Q: The target is a PIN domain-containing protein from Actinomycetota: MAVGRAERQAERRPRFQEVFGRDAGAALELIELVELAWHDCYDEITPPANVIEDIVVSSEGSLAKLISAARLAVTDARDLQLLAEDIRSGRGRRRN

The starting antibody Fv, numbered sequentially along each chain, is: VH: QVQLQHSGGGLEQPGGSLRISCAASGFTFSSAWMSWVRQAPGKGLQWVSTIKNIGNETHYADSVRGRFTVSRDTSKNMVYLQMNSLRVEDTALYYCVKSYGGVDFWGQGTLVTVSS VL: DIQMTQSPATLSVSPGETVTLSCRASQSNIFVLAWYRHKAGQAPMILVSGTSDRVSGAPARFSGSGYGTEFTLTITSLQSEDFAVYYCLQKFSYPYTFGQGTKVEVK

Predicted starting complex, target first:
């Protein structure tokens, strides 16, 4: 049984409403674009749940940051994971 | 139903060449990624190469890069692996693999033997 | 290249048992990983893709999980067809690499 678009949206909606509020619908649509790119990169229909959560955390509730995190997810998911961990820890880093 | 029919295996000497083939049916060939995976006697599985569905992007294991070429002919629903500069360690059962959306189907394999 | 190391190498168990097979990556954060069952004389069968997505047609007794460098396949209530060799495959970074396999055999 393939997990359909509506089922994935429903599973994701509570967390997206928590983080993006009124923008949750738009944020979920951006994730669908990420899914298309993920499929092209890895032949998988959707990113794993931990990658989705790293995108959400890295967005910090902002659609602009969501776009940046989404791009990072499909270009270097390891760098996305590091960014999300830095945000979870409450640390900002000065980059030289 | 998905069917992957192998052909072209056999015996070759080191330094020789061989082309193995896979005829595909039962799915939309142009949307699938096609891969070759091999298993040497007494060993595990080793990924050999992949050719994507669009743009015919290709990738190879380090041990075969520069010697093996994967290709596809969409008009004939065929996938090929051209194996040049064969080595004894290329001896294996070679599987053709269709993948789409993370779901794989495997052929039964064709044996390639490289020995003096 | 990413090495995938499976453990145990061999597991001797009885039908009906629940087992967990492990696969460890040499580099952190593999996000695309599959599990296969390979019975002697047959082509390999994919069980799990995307680390935890059971493939359509794979028995419900198979489940995958993992994070970072550690990945597992759990088989509940082993059946006779489950005595086979199992492989993990990372499809995150080229070249794609299999683990060396775990043989599950009848006790």
């Amino acid at each position: 049984m393939a997990v359909g678009r509506a089922e994935r949206q429903a599973e994701r909606r509570p967390r997206f409403q928590e983080v993006f509020g009124r923008d949750a619908g738009a944020a979920l649509e951006l994730i669908e674009l990420v899914e298309l790119a993920w499929h092209d990169c890895y032949d998988e229909i959707t990113p794993p749940a931990n990658v989705i959560e790293d995108i959400v955390v890295s967005s910090e509730g902002s659609l602009a940051k969501l776009i940046s995190a989404a791009r990072l997810a499909v270009t270097d998911a390891r760098d996305l994971q590091l960014l999300a961990e830095d945000i979870r820890s409450g640390r900002g880093r000065r980059r030289n | 139903q998905v069917q992957l029919q192998h052909s072209g295996g056999g015996l070759e000497q080191p330094g020789g060449s061989l082309r193995i083939s896979c005829a595909a049916s039962g799915f939309t060939f142009s949307s699938a990624w096609m891969s070759w995976v091999r298993q040497a006697p007494g060993k595990g599985l080793q990924w050999v190469s992949t050719i994507k569905n669009i743009g015919n992007e290709t990738h190879y294991a380090d041990s075969v890069r520069g010697r093996f070429t994967v290709s596809r002919d969409t008009s004939k629903n065929m996938v090929y692996l051209q194996m040049n500069s064969l080595r004894v360690e290329d001896t294996a059962l070679y599987y053709c693999v269709k993948s789409y959306g993370g779901v794989d189907f495997w052929g039964q394999g064709t044996l390639v033997t490289v020995s003096s | 290249d990413i090495q995938m190391t499976q453990s145990p190498a061999t597991l001797s168990v009885s039908p009906g048992e629940t087992v967990t097979l492990s696969c460890r990556a040499s580099q952190s954060n593999i996000f695309v990983l599959a599990w296969y069952r390979h019975k002697a004389g047959q082509a390999p069968m994919i069980l799990v893709s995307g680390t935890s997505d059971r493939v359509s047609g794979a028995p419900a007794r198979f489940s995958g999980s993992g994070y970072g460098t550690e990945f597992t396949l759990t088989i509940t209530s082993l059946q006779s067809e489950d005595f086979a060799v199992y492989y993990c495959l990372q499809k995150f970074s080229y070249p794609y690499t299999f683990g060396q396999g775990t043989k599950v055999e009848v006790k």

A: Every structure and outcome here is computed, with no laboratory measurement behind it.

Q: Take VH p.Trp33Ile/VL p.Ser49Tyr. VH Trp33 rests against target Tyr42 and Asp43, and framework VL Ser49 hydrogen-bonds to target Glu44. Would this help or hurt the interaction?

A: It is predicted to hurt badly. No reliable bound arrangement emerges, so contacts cannot show which edit is responsible.

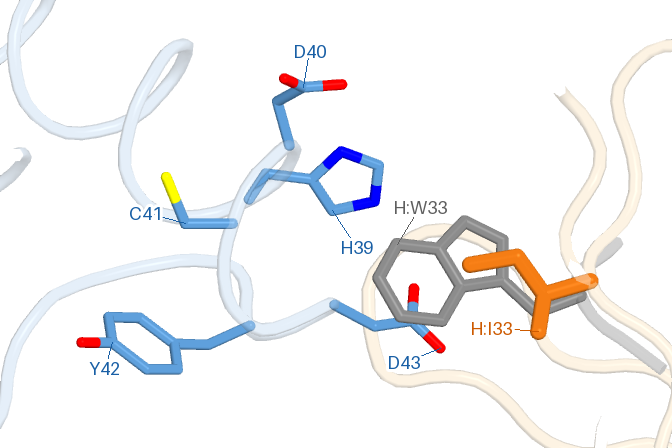
VH p.Trp33Ile, with the old side chain gray, the new one orange, and target residues including Tyr42 and Asp43 blue. The close-ups each come from a single predicted structure, whose polar contacts are dashed; the description keeps to bonds found in a majority of the models.

Q: In VH p.Tyr100Phe/VL p.Ser49Tyr, that serine edit has another partner. VH Tyr100 lies against target His39, its backbone bonding to Asp43. Is this variant stronger than the parent sequence?

A: No, it is predicted to be far weaker. VH Phe100 only grazes target Asp43, VL Tyr49 meets Glu44 without the hydrogen bond, and VL Phe92 leaves Arg78. Both variants containing VL Tyr49 fare poorly, suggesting a small donor fits better there, though neither isolates it.

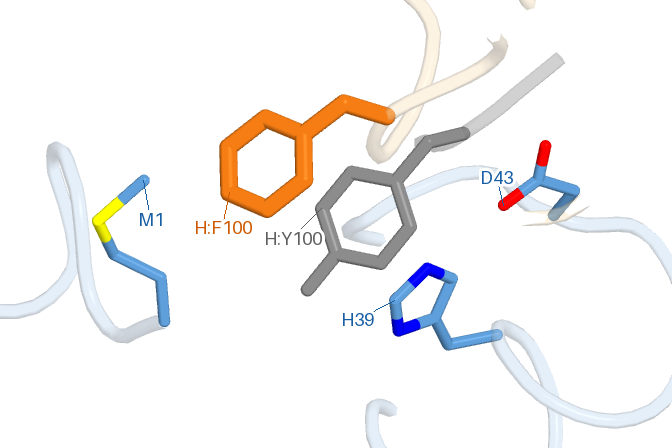
VH p.Tyr100Phe beside target His39 and Asp43.

Q: Would ordering VH p.Gly101Leu/VL p.Asn29Arg give me a better binder? VH Gly101 in CDR-H3 holds target Asp43 through its backbone, and VL Asn29 in CDR-L1 hydrogen-bonds to target Gln81.

A: Yes, a better one by prediction, and it becomes the parent sequence. VH Leu101 keeps the backbone bonds and adds packing against target His39 and Ile45. VL Arg29 lies along target Arg78, Gln81 and Leu82, hydrogen-bonds to the first two, and forms a salt bridge with Glu85.

Elsewhere, VL Lys91 gains a salt bridge to target Glu44, while VH Tyr100 leaves His39 and VL Tyr67 loses its bond to Glu85. Added burial and charge pairing plausibly explain the gain, but neither edit can be credited alone.

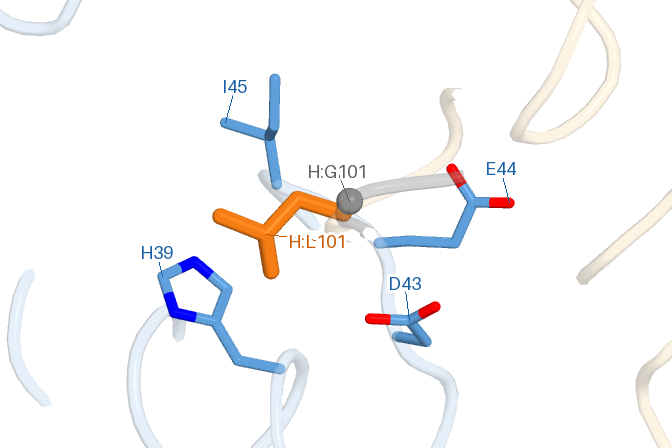
VH p.Gly101Leu beside target His39, Asp43 and Ile45.

Q: VL Ile30 brushes target Arg78, and VL Arg54 skims target Met1 and Ala2. Is binding impaired by VL p.Ile30Asp/VL p.Arg54Ile?

A: Yes, predicted binding is severely impaired. VL Ile54 contacts target Met1. VL Asp30 bonds to target Asn50 and touches Val51 and Gln81, but sits near Asp54. VL Tyr67 gains a bond to that aspartate, while VL Phe31 loses target Val51, Ala77 and Gln81. Repulsion between the aspartates may unsettle the loop.

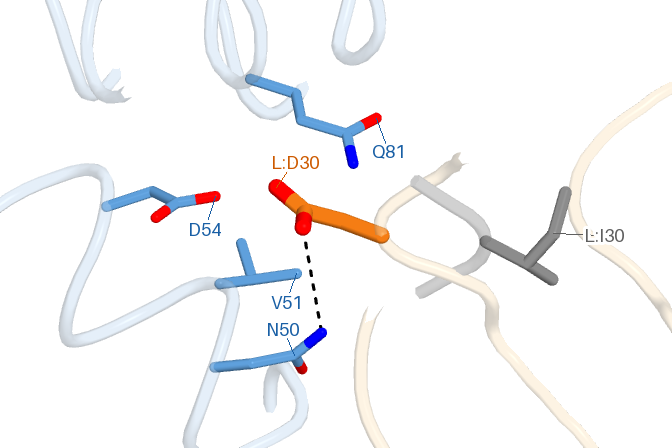
VL p.Ile30Asp near target Asn50, Val51, Asp54 and Gln81, with the old binder laid onto the new pose.

Q: VH Trp33 now covers target Asp40, Tyr42 and Asp43, and VH Lys52 bonds to the backbone of that Asp40. Would VH p.Trp33Lys/VH p.Lys52Trp help or hurt?

A: It is expected to hurt greatly, and the binder cannot be placed with confidence. The broad ring and the hydrogen-bond donor probably cannot do their jobs from each other's positions.

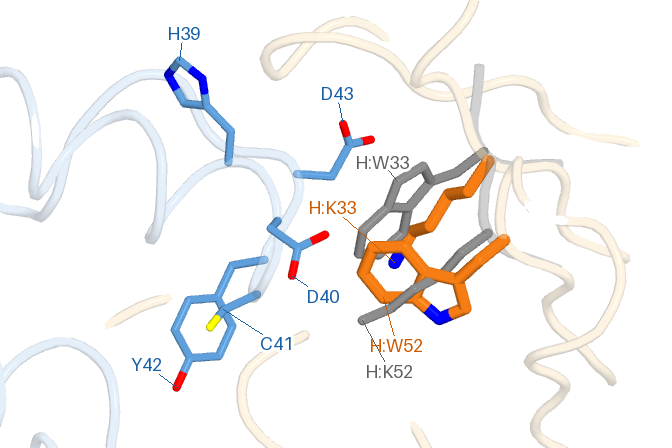
VH p.Trp33Lys/VH p.Lys52Trp laid onto the earlier pose, near target Asp40, Tyr42 and Asp43.

Q: VH Tyr100 now just grazes target Asp43, while VL Phe31 nestles among target Val51, Ala77, Arg78 and Gln81. Is VH p.Tyr100Ile/VL p.Phe31Tyr stronger than the parent sequence?

A: No, it is modelled as weaker. VH Ile100 remains marginal, and VH Leu101 loses its bond to the target Asp43 backbone. VL Tyr31 touches target Asn50, Val51 and Ala77 and bonds to Asp54 and Gln81, but leaves Arg78. The new bonds may not repay the cost of stripping water from a hydroxyl.

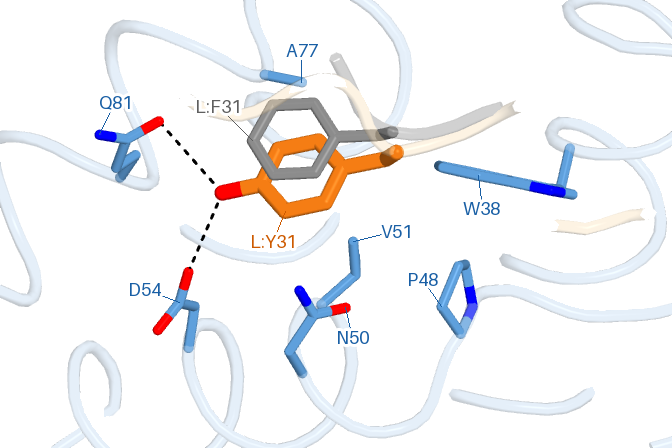
VL p.Phe31Tyr among target Asn50, Val51, Asp54, Ala77 and Gln81.

Q: VH Gly102 bonds backbone to backbone with target Asp43, and VL Ile30 hardly reaches target Arg78. Would ordering VH p.Gly102Leu/VL p.Ile30Glu get me a better binder?

A: No, a much worse one in the prediction, with no dependable pose. The loop may need glycine's compactness and flexibility, or an acid at VL position 30 may again be unwelcome.

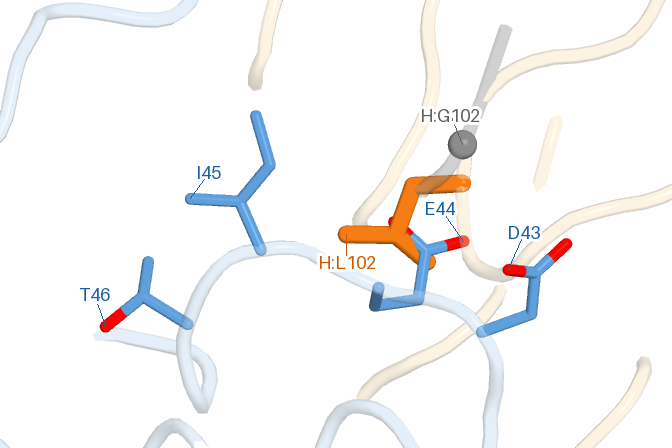
VH p.Gly102Leu laid onto the earlier pose, near target Asp43, Glu44 and Ile45.

Q: Is binding impaired by VH p.Leu101Val/VL p.Ser28Asp? VH Leu101 engages target His39, Ile45 and Asp43, while VL Ser28 lightly touches target Arg78.

A: Yes, computed binding falls sharply. VH Val101 keeps the packing and a bond to target Asp43, but loses the backbone-to-backbone link. VL Asp28 bonds to target Arg78 through its backbone, without a salt bridge. Valine branches close to the main chain and might distort it, though these modest changes hardly explain so large a drop.

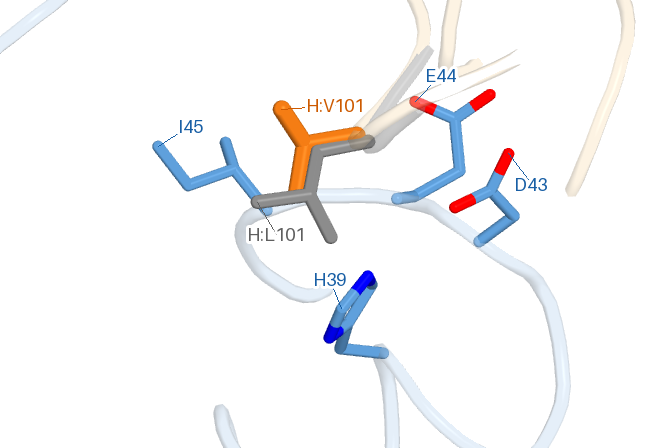
VH p.Leu101Val beside target His39, Asp43 and Ile45.

Q: VH Tyr100 skims target Asp43, and VL Phe92 in CDR-L3 spans target Tyr42, Ala77 and Arg78. Would VH p.Tyr100Asn/VL p.Phe92Asp help or hurt?

A: The prediction is that it hurts a great deal. VH Asn100 makes a backbone bond to target Asp43, but VL Asp92 retains only a faint touch on Tyr42. A short, charged group probably cannot replace a ring lying across these helical surfaces.

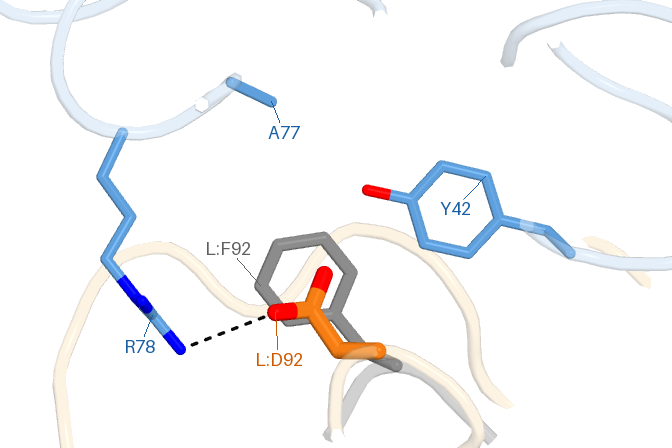
VL p.Phe92Asp beside target Tyr42, Ala77 and Arg78.

Q: VH Ser99 hydrogen-bonds to target Asp43, and VL Phe31 fills the patch around target Val51 and Ala77. Is VH p.Ser99Thr/VL p.Phe31Leu stronger than the parent sequence?

A: No, its predicted binding is weaker. VH Thr99 preserves the bond. VL Leu31 contacts target Trp38, Val51, Ala77 and Gln81, but not Arg78. A flat ring may fit better than a branched chain, although threonine's extra methyl could also matter.

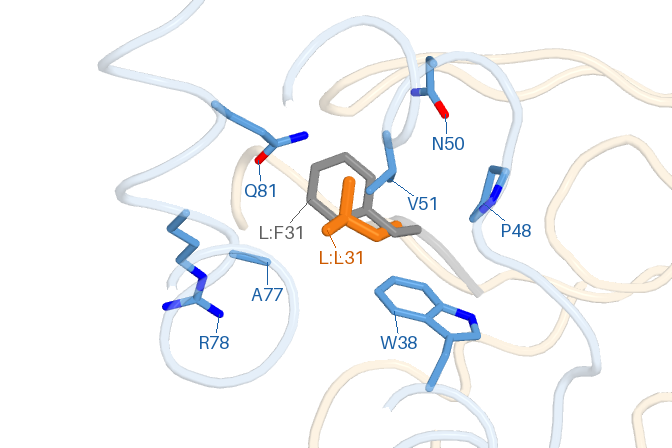
VL p.Phe31Leu among target Trp38, Val51, Ala77, Arg78 and Gln81.

Q: Would ordering VL p.Phe31Lys/VL p.Ser49Arg give me a better binder? It replaces that same ring and the serine bonded to target Glu44.

A: No, a far worse one is expected, and its placement is uncertain. Lysine would bring charge into a largely nonpolar patch, and arginine may be too long for the serine's space despite complementing the glutamate.

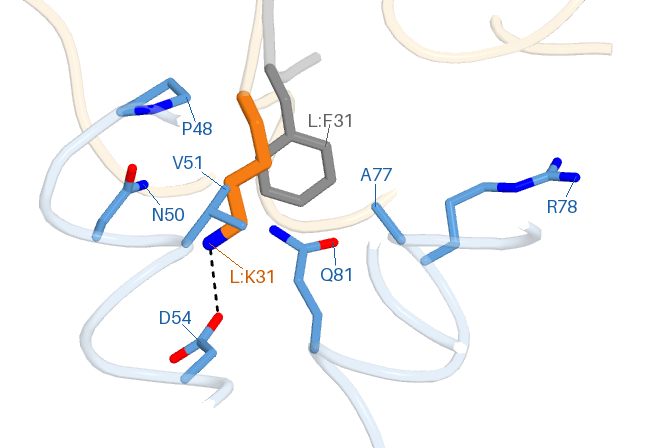
VL p.Phe31Lys with target Val51, Ala77, Arg78 and Gln81.

Q: Is binding impaired by VH p.Trp33Asn/VL p.Phe31Leu, which replaces the rings lying against target Tyr42 and Val51, respectively?

A: Yes, heavily, according to the prediction. VH Asn33 scarcely reaches target Asp43, and VL Leu31 contacts only Trp38 and Val51. VH Ser99 and VH Leu101 each lose a bond to target Asp43. The earlier VL Leu31 variant suffers less, suggesting that the tryptophan helps seat CDR-H3.

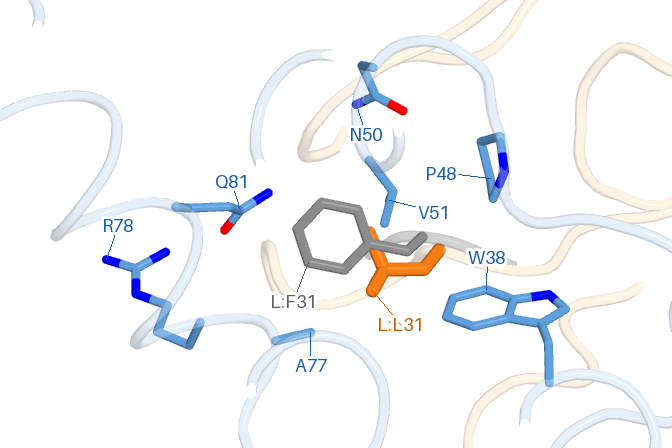
VL p.Phe31Leu near target Trp38, Val51 and Ala77.

Q: VH Thr58 in CDR-H2 has no steady target contact, and VL Arg54 in CDR-L2 only brushes target Met1 and Ala2. Would VH p.Thr58Lys/VL p.Arg54Gln help or hurt?

A: It is predicted to help, and this variant becomes the parent sequence. Neither new residue consistently touches the target, and VL Asp53 comes near the like-charged target Glu44. The contacts do not explain the improvement.

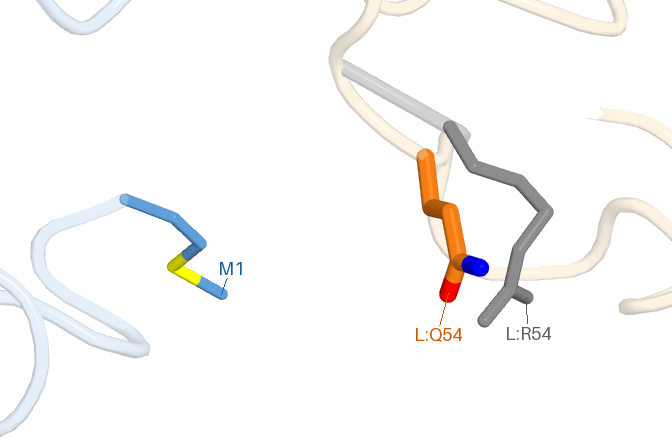
VL p.Arg54Gln with target Met1.

Q: VH Leu101 sits against target His39 and Ile45 while bonding to Asp43, and VL Ile30 grazes target Arg78. Is VH p.Leu101Phe/VL p.Ile30Arg stronger than this parent sequence?

A: No, it is computed to be much weaker, with no trustworthy pose. The rigid ring could crowd CDR-H3. Alternatively, VL Ile30 may support its own loop, since charged replacements of either sign accompany large losses.

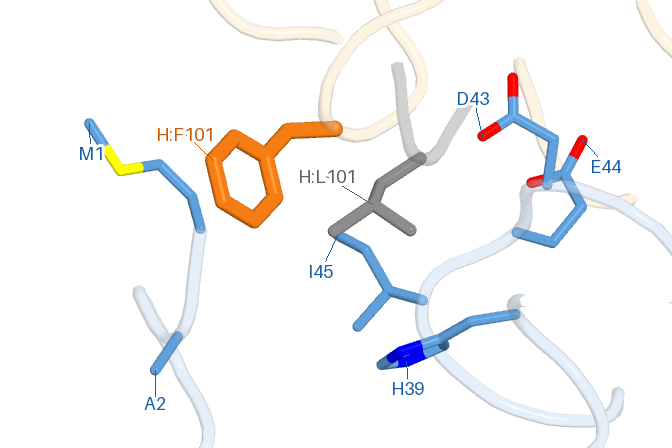
VH p.Leu101Phe laid onto the earlier pose, near target His39, Asp43 and Ile45.

Q: VH Trp33 still covers target Asp40, Tyr42 and Asp43, and VL Phe31 the patch around target Val51. Would ordering VH p.Trp33Lys/VL p.Phe31Thr improve on what I have?

A: No, it is predicted to bind far worse. No clear binding arrangement appears, plausibly because each chain gives up a broad aromatic contact.

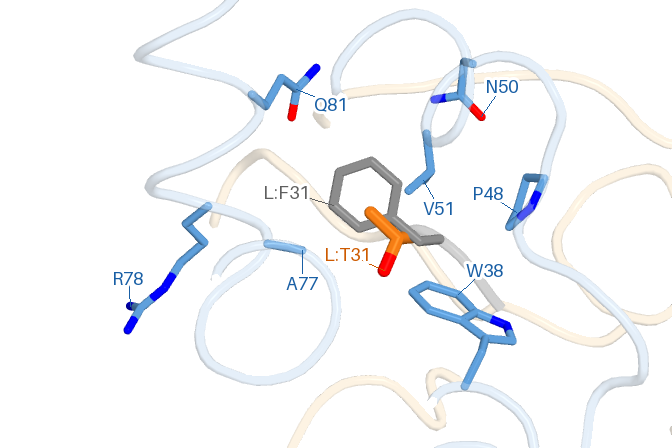
VL p.Phe31Thr with target Val51, Ala77, Arg78 and Gln81.

Q: Is binding impaired by VH p.Ser99Arg/VH p.Leu101Trp? Both existing residues bond to target Asp43, and the leucine also touches His39 and Ile45.

A: Yes, modelled binding is impaired. VH Arg99 leans on target Asp43 and forms a salt bridge with Glu44. VH Trp101 contacts target Leu36, His39 and Ile45, with a backbone bond to His39. However, VH positions 99, 101 and 102 all lose their hydrogen bonds to target Asp43, which probably outweighs the additions.

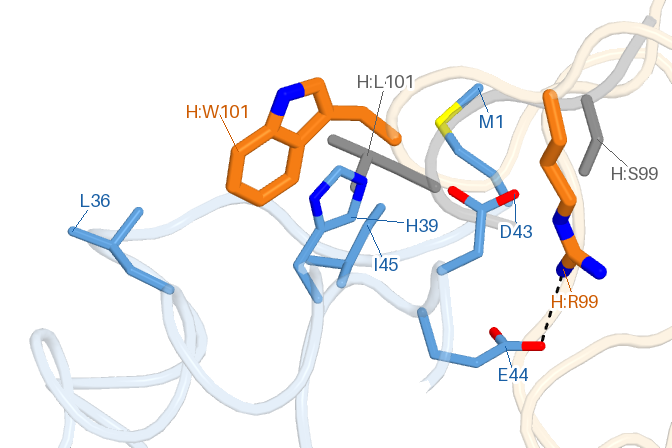
VH p.Ser99Arg/VH p.Leu101Trp among target Leu36, His39, Asp43, Glu44 and Ile45.

Q: VL Ser28 now makes a backbone bond to target Arg78, and VL Phe92 lies across target Tyr42, Ala77 and Arg78. Is VL p.Ser28Tyr/VL p.Phe92Leu stronger than the parent sequence?

A: No, far weaker by prediction. VL Tyr28 rests on target Arg78, but VL Leu92 keeps only Tyr42, and VL Gln27 and VL Arg29 lose their hold on target Arg78. Either edit might disrupt the network around that arginine.

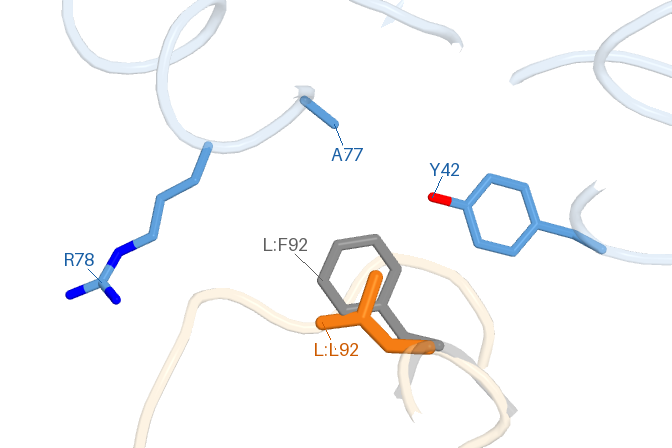
VL p.Phe92Leu beside target Tyr42, Ala77 and Arg78.

Q: Which design comes out best overall?

A: The one carrying VH p.Thr58Lys/VH p.Gly101Leu/VL p.Asn29Arg/VL p.Arg54Gln. It is predicted to bind better than the start, with moderate confidence in its interface.

Its sequence is: VH: QVQLQHSGGGLEQPGGSLRISCAASGFTFSSAWMSWVRQAPGKGLQWVSTIKNIGNEKHYADSVRGRFTVSRDTSKNMVYLQMNSLRVEDTALYYCVKSYLGVDFWGQGTLVTVSS VL: DIQMTQSPATLSVSPGETVTLSCRASQSRIFVLAWYRHKAGQAPMILVSGTSDQVSGAPARFSGSGYGTEFTLTITSLQSEDFAVYYCLQKFSYPYTFGQGTKVEVK

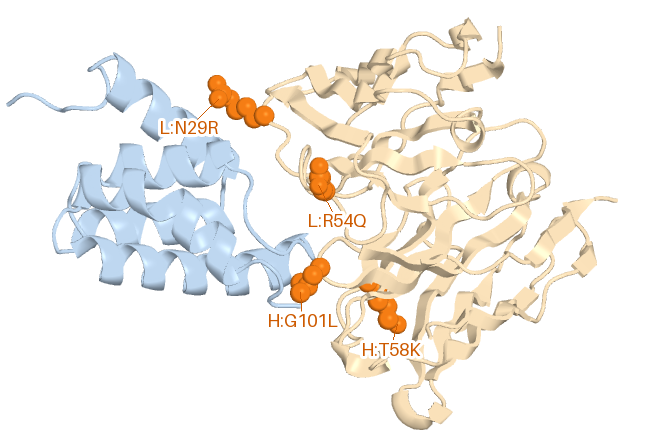
The final complex, with the target pale blue, the binder pale orange, and side chains that differ from the start as orange spheres.

Q: What does this target want from a binder?

A: The predictions favor hydrogen bonds around target Asp43, from a small hydroxyl side chain at VH position 99 and the backbones of VH Leu101 and VH Gly102. That leucine also covers target His39 and Ile45. Target Glu44 pairs with VL Ser49 and VL Lys91, and the target Asp40 backbone with VH Lys52.

They also favor aromatic packing from VH Trp33, VL Phe31 and VL Phe92, and a long, positive side chain at VL position 29, running along the target helix from Arg78 to Glu85.

They disfavor shrinking those rings, charge at VL position 30, bulk at VL position 49 or VH position 102, and new contacts gained at the expense of the bonds to target Asp43. Because every edit comes paired with another, each single-position preference remains an inference.